# Tuning an antibody against a bacterial response regulator domain

Our target is a bacterial protein containing a response regulatory domain. The site we are looking at is a mostly helical surface with adjoining loops, where hydrophobic and charged side chains lie close together.

Here is the target: METIGKVLLVEAKKCDREVLPKLLKCLGFQTIVAENTEEALSLLKSNEGNKIDAILLSVEILNTNALDLIEWLRKRHKDDEIIISSCEPLDELLCNTLGVAFVQKPITNFKTIDIALSNAILNRKARSQK

And here is our starting binder, an antibody Fv: VH: EVQLVQSGAEVKKPGSSVKVSCKASGYTFDDYPINWVRQAPGQGLEWMGEIFALNDMTFYAQKFQGRVTITADKSTSTAYMELSSLRSEDTAVYYCARLVREYYYIYSLDYWGQGTTVTVSS VL: DIQMTQSPSSLSASVGDRVTITCRISENADDNLAWYQQKPGKAPKLLIYAADNLEDGVPSRFSGSGSGTDFTLTISSLQPEDFATYYCQHDSLDTTTFGQGTKLEIK

Predicted structure:
């Protein structure tokens, strides 16, 4: 299957940095991995950032750094290109309030993450065509 | 060439269990989910469940929850479906099929096994 | 629960006829619908995916159309080998649902 988009995966946990890219590849996504939001933001500000189609921020619980990344994207009207994946149920309520896509961890249904990332990529493509 | 080869026909008594195998070849087994679908005589297709061997994600139709167990052995590229507490209405042909991603979040069953007939009678 | 209803449940037709089979889904499926052909004693065979995309090796007399809740499979000129049962299928988040089937018989 040919790749259908490039995903910036932000994941601090080593075992998940090994597992999540494999799942995303099976779903047809190419991945770039960042270990934290600072590294992710650096990539997004570089020329490579223009090639990133969607962002998957994988955390145990949302923190200030994650919220700063969301705000940075919101100022650029790109907050519909990020998916938050978190273990904390209260983070879903926060994401719903912010209008940001959310996927509960652990990922027990691969189609959930496929839908979320696909929609993010399609949002980006629709914006670029206008 | 993608192939799914299933185990042979079985005759079972009510209350027993059956385990059907589905051996995959011609592709990377771990990369594609396997679905189980049955068809009672003269009836339509009925989905039973799905397994993604990559991470052992399984899903079961509500009707079969508690009676069906779907597993996979990556080392032999084989999926299994076990149905317990068999009843006469479980008499059917049981199929395995490969799930493929066609387009953004759209999936279809592109290759099917030959089917395994399970007959439940006293 | 997702309900999928095919119409008609059965029909008789002659070689050369144009046949239309419909599938209605109880929720919006966008273009996430597949069509399968099943001959007696054989496994189903994928014909159409994503509503209107023909699977490789399927004759061009088969076509699909529709989106949302209403979908159509058309056979433009029936051949003897087309007499079979046809199923629509929708794959949702954690379930897969088939229509009840349409049996196409020779007249």
């Amino acid at each position: 299957m040919e790749t259908i988009g490039k995903v910036l995966l932000v994941e601090a946990k080593k075992c998940d940095r090994e597992v999540l890219p494999k799942l995303l590849k099976c779903l047809g996504f190419q991945t770039i991995v960042a270990e934290n939001t600072e590294e992710a933001l650096s990539l997004l500000k570089s020329n490579e950032g223009n090639k990133i189609d969607a962002i998957l921020l994988s955390v145990e619980i949302l923190n200030t750094n994650a919220l700063d990344l969301i705000e940075w994207l919101r100022k650029r009207h790109k907050d519909d290109e990020i998916i938050i994946s978190s273990c904390e149920p209260l983070d879903e309520l926060l994401c719903n309030t912010l209008g940001v896509a959310f996927v509960q961890k652990p990922i027990t249904n691969f189609k959930t993450i496929d839908i979320a990332l696909s929609n993010a990529i399609l949002n980006r493509k629709a914006r670029s065509q206008k | 060439e993608v192939q799914l080869v299933q185990s042979g026909a079985e005759v079972k008594k009510p209350g027993s269990s059956v385990k059907v195998s589905c051996k995959a070849s011609g592709y990377t087994f771990d990369d594609y989910p396997i679905n189980w679908v049955r068809q009672a005589p003269g009836q339509g297709l009925e989905w039973m469940g799905e397994i993604f061997a990559l991470n052992d994600m399984t899903f079961y139709a509500q009707k079969f929850q508690g009676r069906v167990t779907i597993t996979a052995d990556k080392s032999t590229s084989t999926a299994y479906m076990e149905l317990s507490s068999l009843r006469s209405e479980d008499t059917a042909v049981y199929y395995c099929a490969r799930l493929v991603r066609e387009y953004y979040y759209i999936y279809s069953l592109d290759y099917w096994g030959q089917g395994t007939t399970v007959t439940v009678s006293s | 629960d997702i309900q999928m209803t095919q119409s008609p449940s059965s029909l008789s037709a002659s070689v050369g006829d144009r046949v239309t089979i419909t599938c209605r889904i109880s929720e919006n499926a966008d273009d996430n619908l597949a069509w399968y052909q099943q001959k007696p004693g054989k496994a189903p065979k994928l014909l159409i995916y994503a509503a209107d995309n023909l699977e490789d090796g399927v004759p061009s007399r088969f076509s699909g159309s529709g989106s949302g809740t209403d979908f159509t499979l058309t056979i433009s000129s029936l051949q003897p080998e087309d007499f079979a049962t046809y199923y629509c299928q929708h794959d949702s988040l954690d379930t897969t649902t088939f229509g009840q089937g349409t049996k196409l018989e020779i007249k």

None of these binders has been made or tested; their structures and binding effects are all predictions. Binder residues carry H: for the heavy chain or L: for the light chain, while target residues have no prefix. Numbering runs sequentially along each chain and follows no antibody scheme. Each step mutates the current lead, the best design so far.

## H:Y104V/H:Y107D

We begin with two tyrosines in CDR-H3. H:Y104 rests against I4, S118, I121 and L122, while H:Y107 touches F110 and K111 and hydrogen-bonds to D114.

The pair is predicted to be a strongly affinity-reducing change, so we keep the starting design. The model cannot place the variant reliably. Removing two rings and putting a carboxylate near the acidic D114 could both hurt, but we cannot divide the blame.

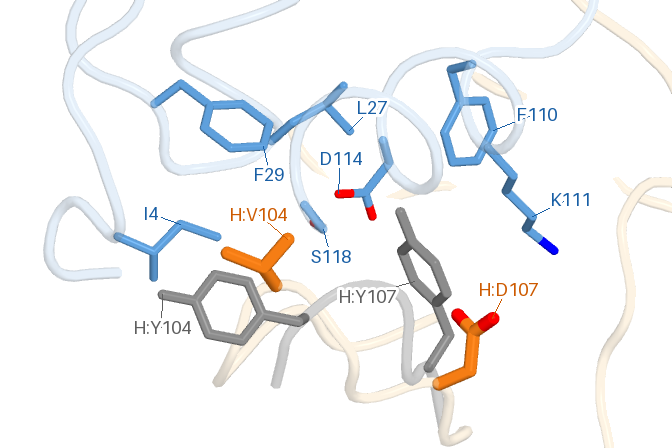
H:Y104V/H:Y107D overlaid on the earlier pose, with old side chains gray, new ones orange, and target residues, including I4, F110 and D114, blue. In every panel, a dashed line is a polar contact in that particular model; the description keeps to bonds found in a majority of the models.

## H:L99I

H:L99, in CDR-H3, only grazes F110 and K111. We exchange it for its isomer, isoleucine.

Under H:L99I, predicted binding is far worse, and leucine stays. No dependable pose emerges, and such faint contacts do not explain the loss. Perhaps branching next to the backbone disturbs the loop's shape.

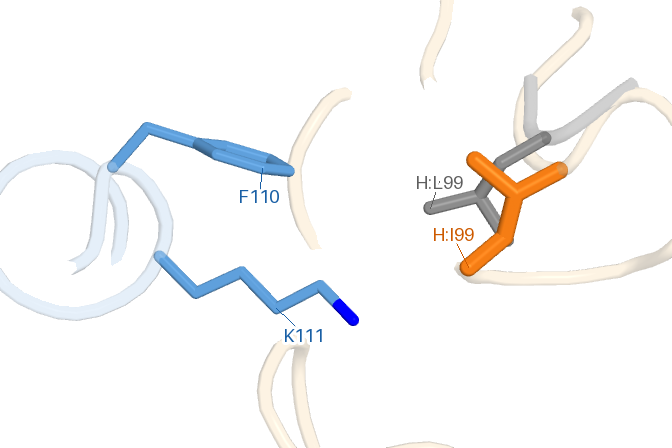
H:L99I overlaid on the earlier pose, beside F110 and K111.

## H:L99P

Now the same leucine, at the fringe of F110 and K111, becomes proline.

This variant is expected to bind far less strongly than the current lead, and we set it aside. Its placement is again uncertain. Proline restricts the backbone and removes an amide hydrogen, which fits the idea that leucine supports the loop's conformation.

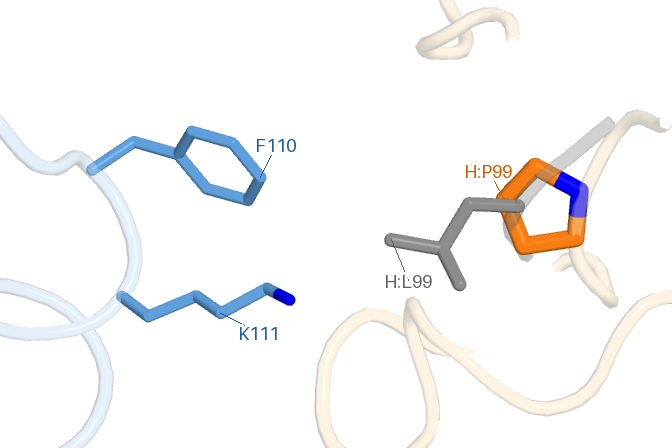
H:L99P superimposed on the earlier pose, with F110 and K111.

## H:E102R

Next comes a charge reversal at H:E102, a CDR-H3 residue with no lasting target contact.

H:E102R presumably makes the binder superior to the current lead in modelled binding, and we carry it forward. Arginine makes no stable contact either, so contacts cannot explain the gain. Longer-range electrostatics or a shift in the loop's preferred shape might.

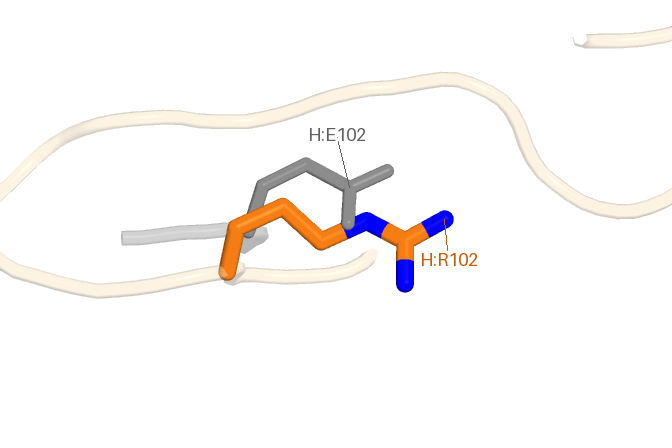
H:E102R, with no target residue near enough to draw.

## H:P33H/L:D91E

This step changes both chains. H:P33 in CDR-H1 sits against F110, and L:D91 in CDR-L3 forms a salt bridge with K111.

Together, the mutations sharply reduce computed affinity, and neither is kept. We get no trustworthy picture of the complex. Both replacements are larger and may crowd F110 and K111, though either alone could be responsible.

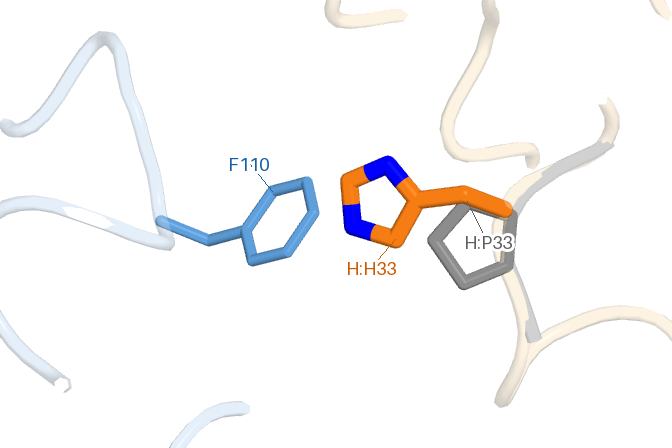
H:P33H overlaid on the earlier pose, next to F110.

## H:Y107H

We return to H:Y107, which leans on F110 and K111 and hydrogen-bonds to D114, and substitute histidine.

With this mutation, binding is predicted to be much worse, so tyrosine remains. The model settles on no clear binding arrangement. A smaller, more polar ring probably offers too little hydrophobic surface beside F110.

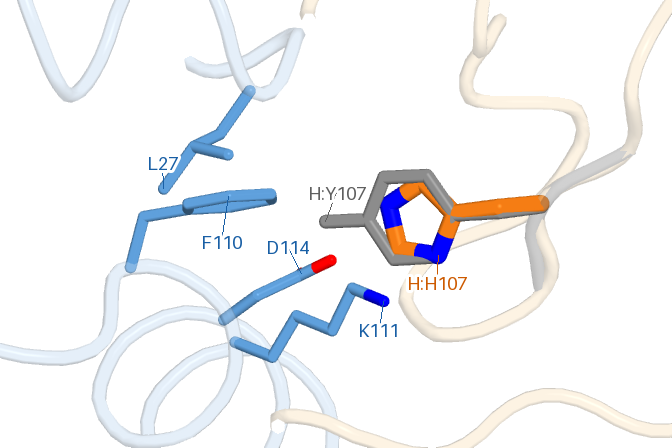
H:Y107H superimposed on the earlier pose, among L27, F110, K111 and D114.

## H:R101K

Here lysine replaces H:R101 in CDR-H3. The arginine touches I4, L27 and D114, forms a salt bridge with D114, and hydrogen-bonds to S118 and the L27 backbone.

The variant is modelled to bind about as strongly as the current lead, which stays in place. Lysine preserves everything except the bond to S118. That bond therefore looks dispensable when a positive charge still reaches D114.

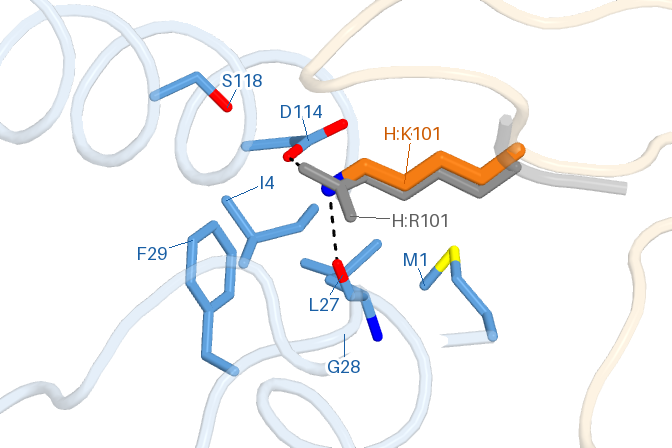
H:R101K with target residues including I4, L27, D114 and S118.

## H:Y104L

H:Y104 spans I4, S118, I121 and L122. This time we change it alone, to leucine.

In terms of predicted binding, H:Y104L makes the binder inferior to the current lead, and we drop it. Leucine still meets S118 and L122 but loses I4 and I121. The broad ring apparently covers this largely hydrophobic patch more fully.

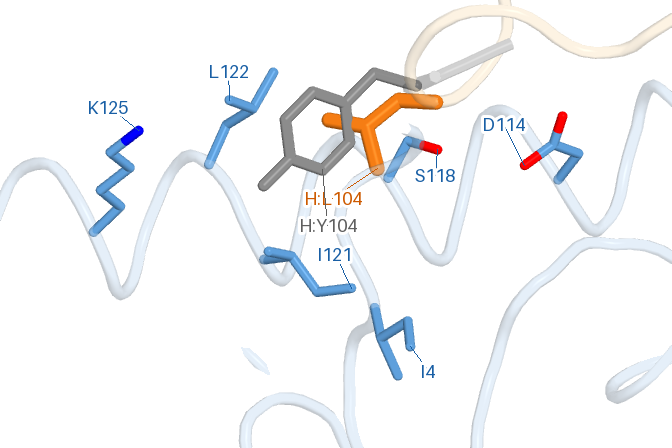
H:Y104L, with I4, S118, I121 and L122 among the target residues shown.

## H:F59T

Over in CDR-H2, H:F59 lies against N109 and F110. We replace it with the small, polar threonine.

The prediction is an affinity-enhancing change, and H:F59T joins the current lead. Threonine merely brushes N109, and H:R101 loses its hydrogen bond to S118, so the contacts offer no obvious explanation. Possibly the phenylalanine crowds its neighbours around F110.

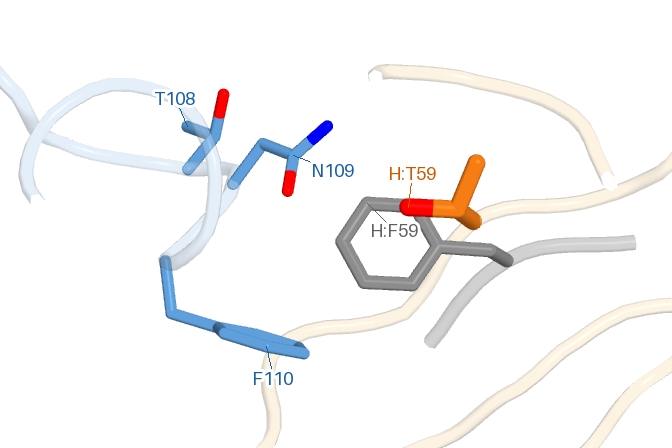
H:F59T beside T108, N109 and F110.

## H:N55V

In the same loop, H:N55 makes only glancing contact with V19 and L23. It now becomes valine.

Under H:N55V, computed binding is better, and we keep the mutation. Valine settles against L23. A compact nonpolar side chain likely suits this hydrophobic helix face better than an amide that prefers water.

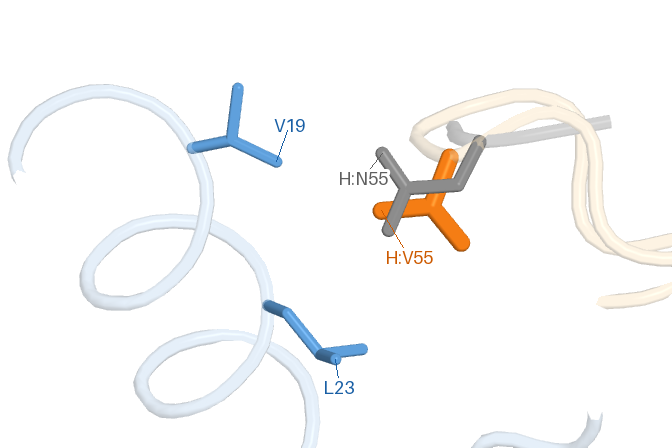
H:N55V facing V19 and L23.

## L:L93V

In CDR-L3, L:L93 touches K111, T112 and I115, and its backbone hydrogen-bonds to N109. We shorten it to valine.

We find the variant predicted to bind roughly as strongly as the current lead, so leucine stays. Valine retains the backbone bond and I115 while giving up K111 and T112, which suggests that those two contacts add little.

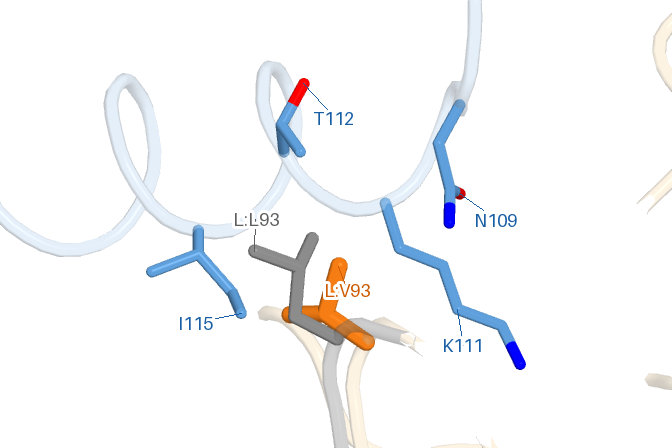
L:L93V with N109, K111, T112 and I115.

## H:V55R/H:Y105I

Now we mutate two loops at once. H:V55 rests on L23, while H:Y105 in CDR-H3 touches I115 and S118 and hydrogen-bonds through its backbone to D114.

The pair leaves the binder far inferior to the current lead in modelled binding, and we discard both. H:R55 contacts V19 instead of L23, and nearby H:M57 loses N109. H:I105 keeps the backbone bond and I115, trading contact with S118 for D114. A charge on the hydrophobic helix face may be costly, but so may isoleucine's branching; this step cannot separate them.

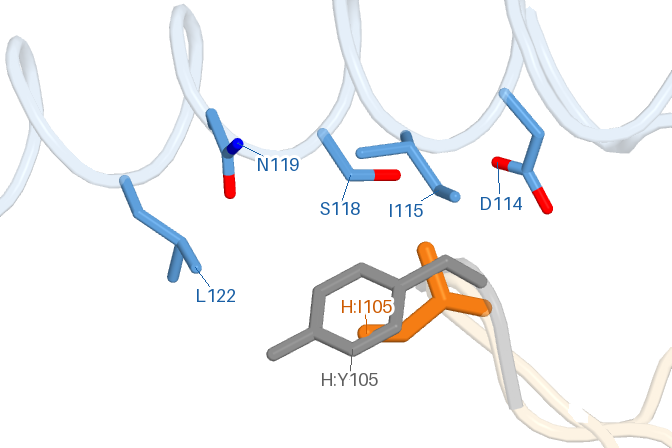
H:Y105I near target residues including D114, I115 and S118.

## H:R101K/H:Y105L

Both of these mutations fall in CDR-H3. In the current lead, H:R101 touches L27 and D114, pairs with the charge of D114, and hydrogen-bonds to S118 and the L27 backbone. H:Y105 covers I115 and S118, with its backbone bonded to D114.

This combination enhances predicted affinity, and both mutations go forward. H:K101 keeps the salt bridge and its L27 interactions. H:L105 loses the backbone bond but nestles against D114, I115 and S118, while H:Y104 gains a hydrogen bond to the I4 backbone. Since lysine alone is about neutral in an earlier design, leucine may be helping the loop seat itself, although we never see it on its own.

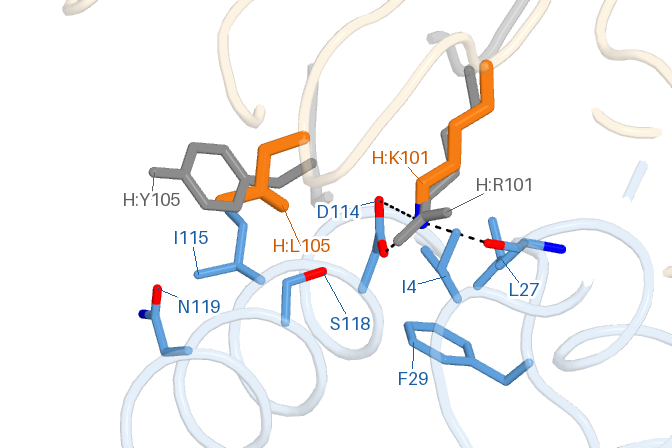
H:R101K/H:Y105L with target residues including L27, D114, I115 and S118.

## H:Y107M

H:Y107 still contacts F110 and K111 and hydrogen-bonds to D114. Here it becomes methionine.

Under H:Y107M, expected binding is essentially unaffected, and we retain tyrosine. Methionine touches only F110, and H:L105 loses contact with D114. Set beside the histidine result, this suggests that hydrophobic bulk against F110 matters more than a ring or the hydrogen bond.

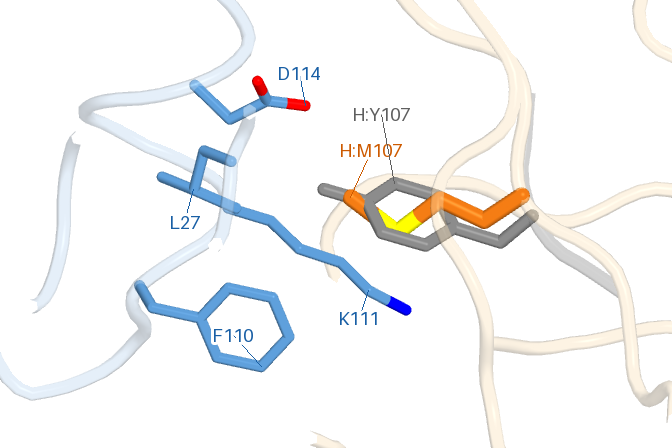
H:Y107M among L27, F110, K111 and D114.

## H:M57N/H:L105Y

H:M57 in CDR-H2 lies along I107, T108, N109 and F110. We make it asparagine and also return H:L105, which touches D114, I115 and S118, to tyrosine.

The variant is computed to bind less strongly than the current lead, so neither mutation stays. H:N57 hydrogen-bonds to the backbones of I107 and F110 and touches T108 and N109, while H:Y105 meets only I115 and S118. Elsewhere, H:F52 loses C26, and H:Y104 loses its bond to I4. The new polar bonds may not repay the lost packing, but either mutation could be the cause.

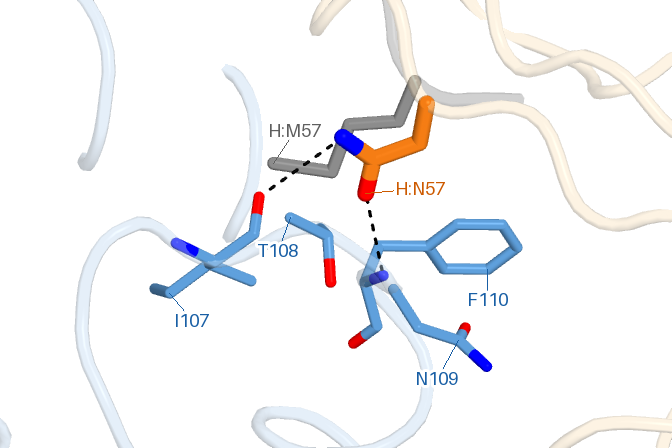
H:M57N alongside I107, T108, N109 and F110.

## What this target wants from a binder

The best design overall carries H:N55V/H:F59T/H:R101K/H:E102R/H:Y105L. It is predicted to bind far better than the start, with a confidently modelled interface.

Here is its sequence: VH: EVQLVQSGAEVKKPGSSVKVSCKASGYTFDDYPINWVRQAPGQGLEWMGEIFALVDMTTYAQKFQGRVTITADKSTSTAYMELSSLRSEDTAVYYCARLVKRYYLIYSLDYWGQGTTVTVSS VL: DIQMTQSPSSLSASVGDRVTITCRISENADDNLAWYQQKPGKAPKLLIYAADNLEDGVPSRFSGSGSGTDFTLTISSLQPEDFATYYCQHDSLDTTTFGQGTKLEIK

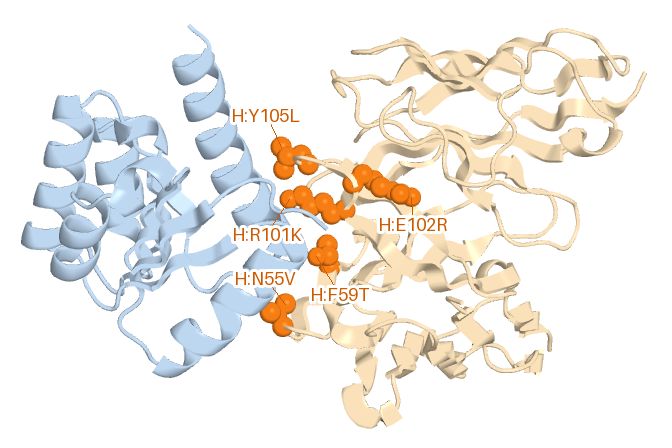
The whole final complex, with the target pale blue, the binder pale orange, and side chains that differ from the start as orange spheres.

So what do the predictions favor? First, a nonpolar surround for F110, supplied by H:P33, H:F52, H:M57 and either tyrosine or methionine at H:107. Next to that, they favor matched charges: H:E50 and L:D91 for K111, and lysine or arginine at H:101 for D114.

On the flanks, they favor a compact hydrophobic residue at H:55 against L23, a broad ring at H:104 reaching I4 and I121, and leucine at H:105 over I115, at least alongside H:K101. Leucine or valine serves at L:93, whose backbone holds N109. Threonine at H:59 and arginine at H:102 are preferred for reasons the contacts leave open.

Finally, the predictions argue against replacing H:L99 with isoleucine or proline, shrinking H:Y104, or putting a small polar residue at H:107. More tentatively, because the evidence comes from paired mutations, they discourage enlarging H:P33 and L:D91, placing a charge at H:55, or making H:57 polar.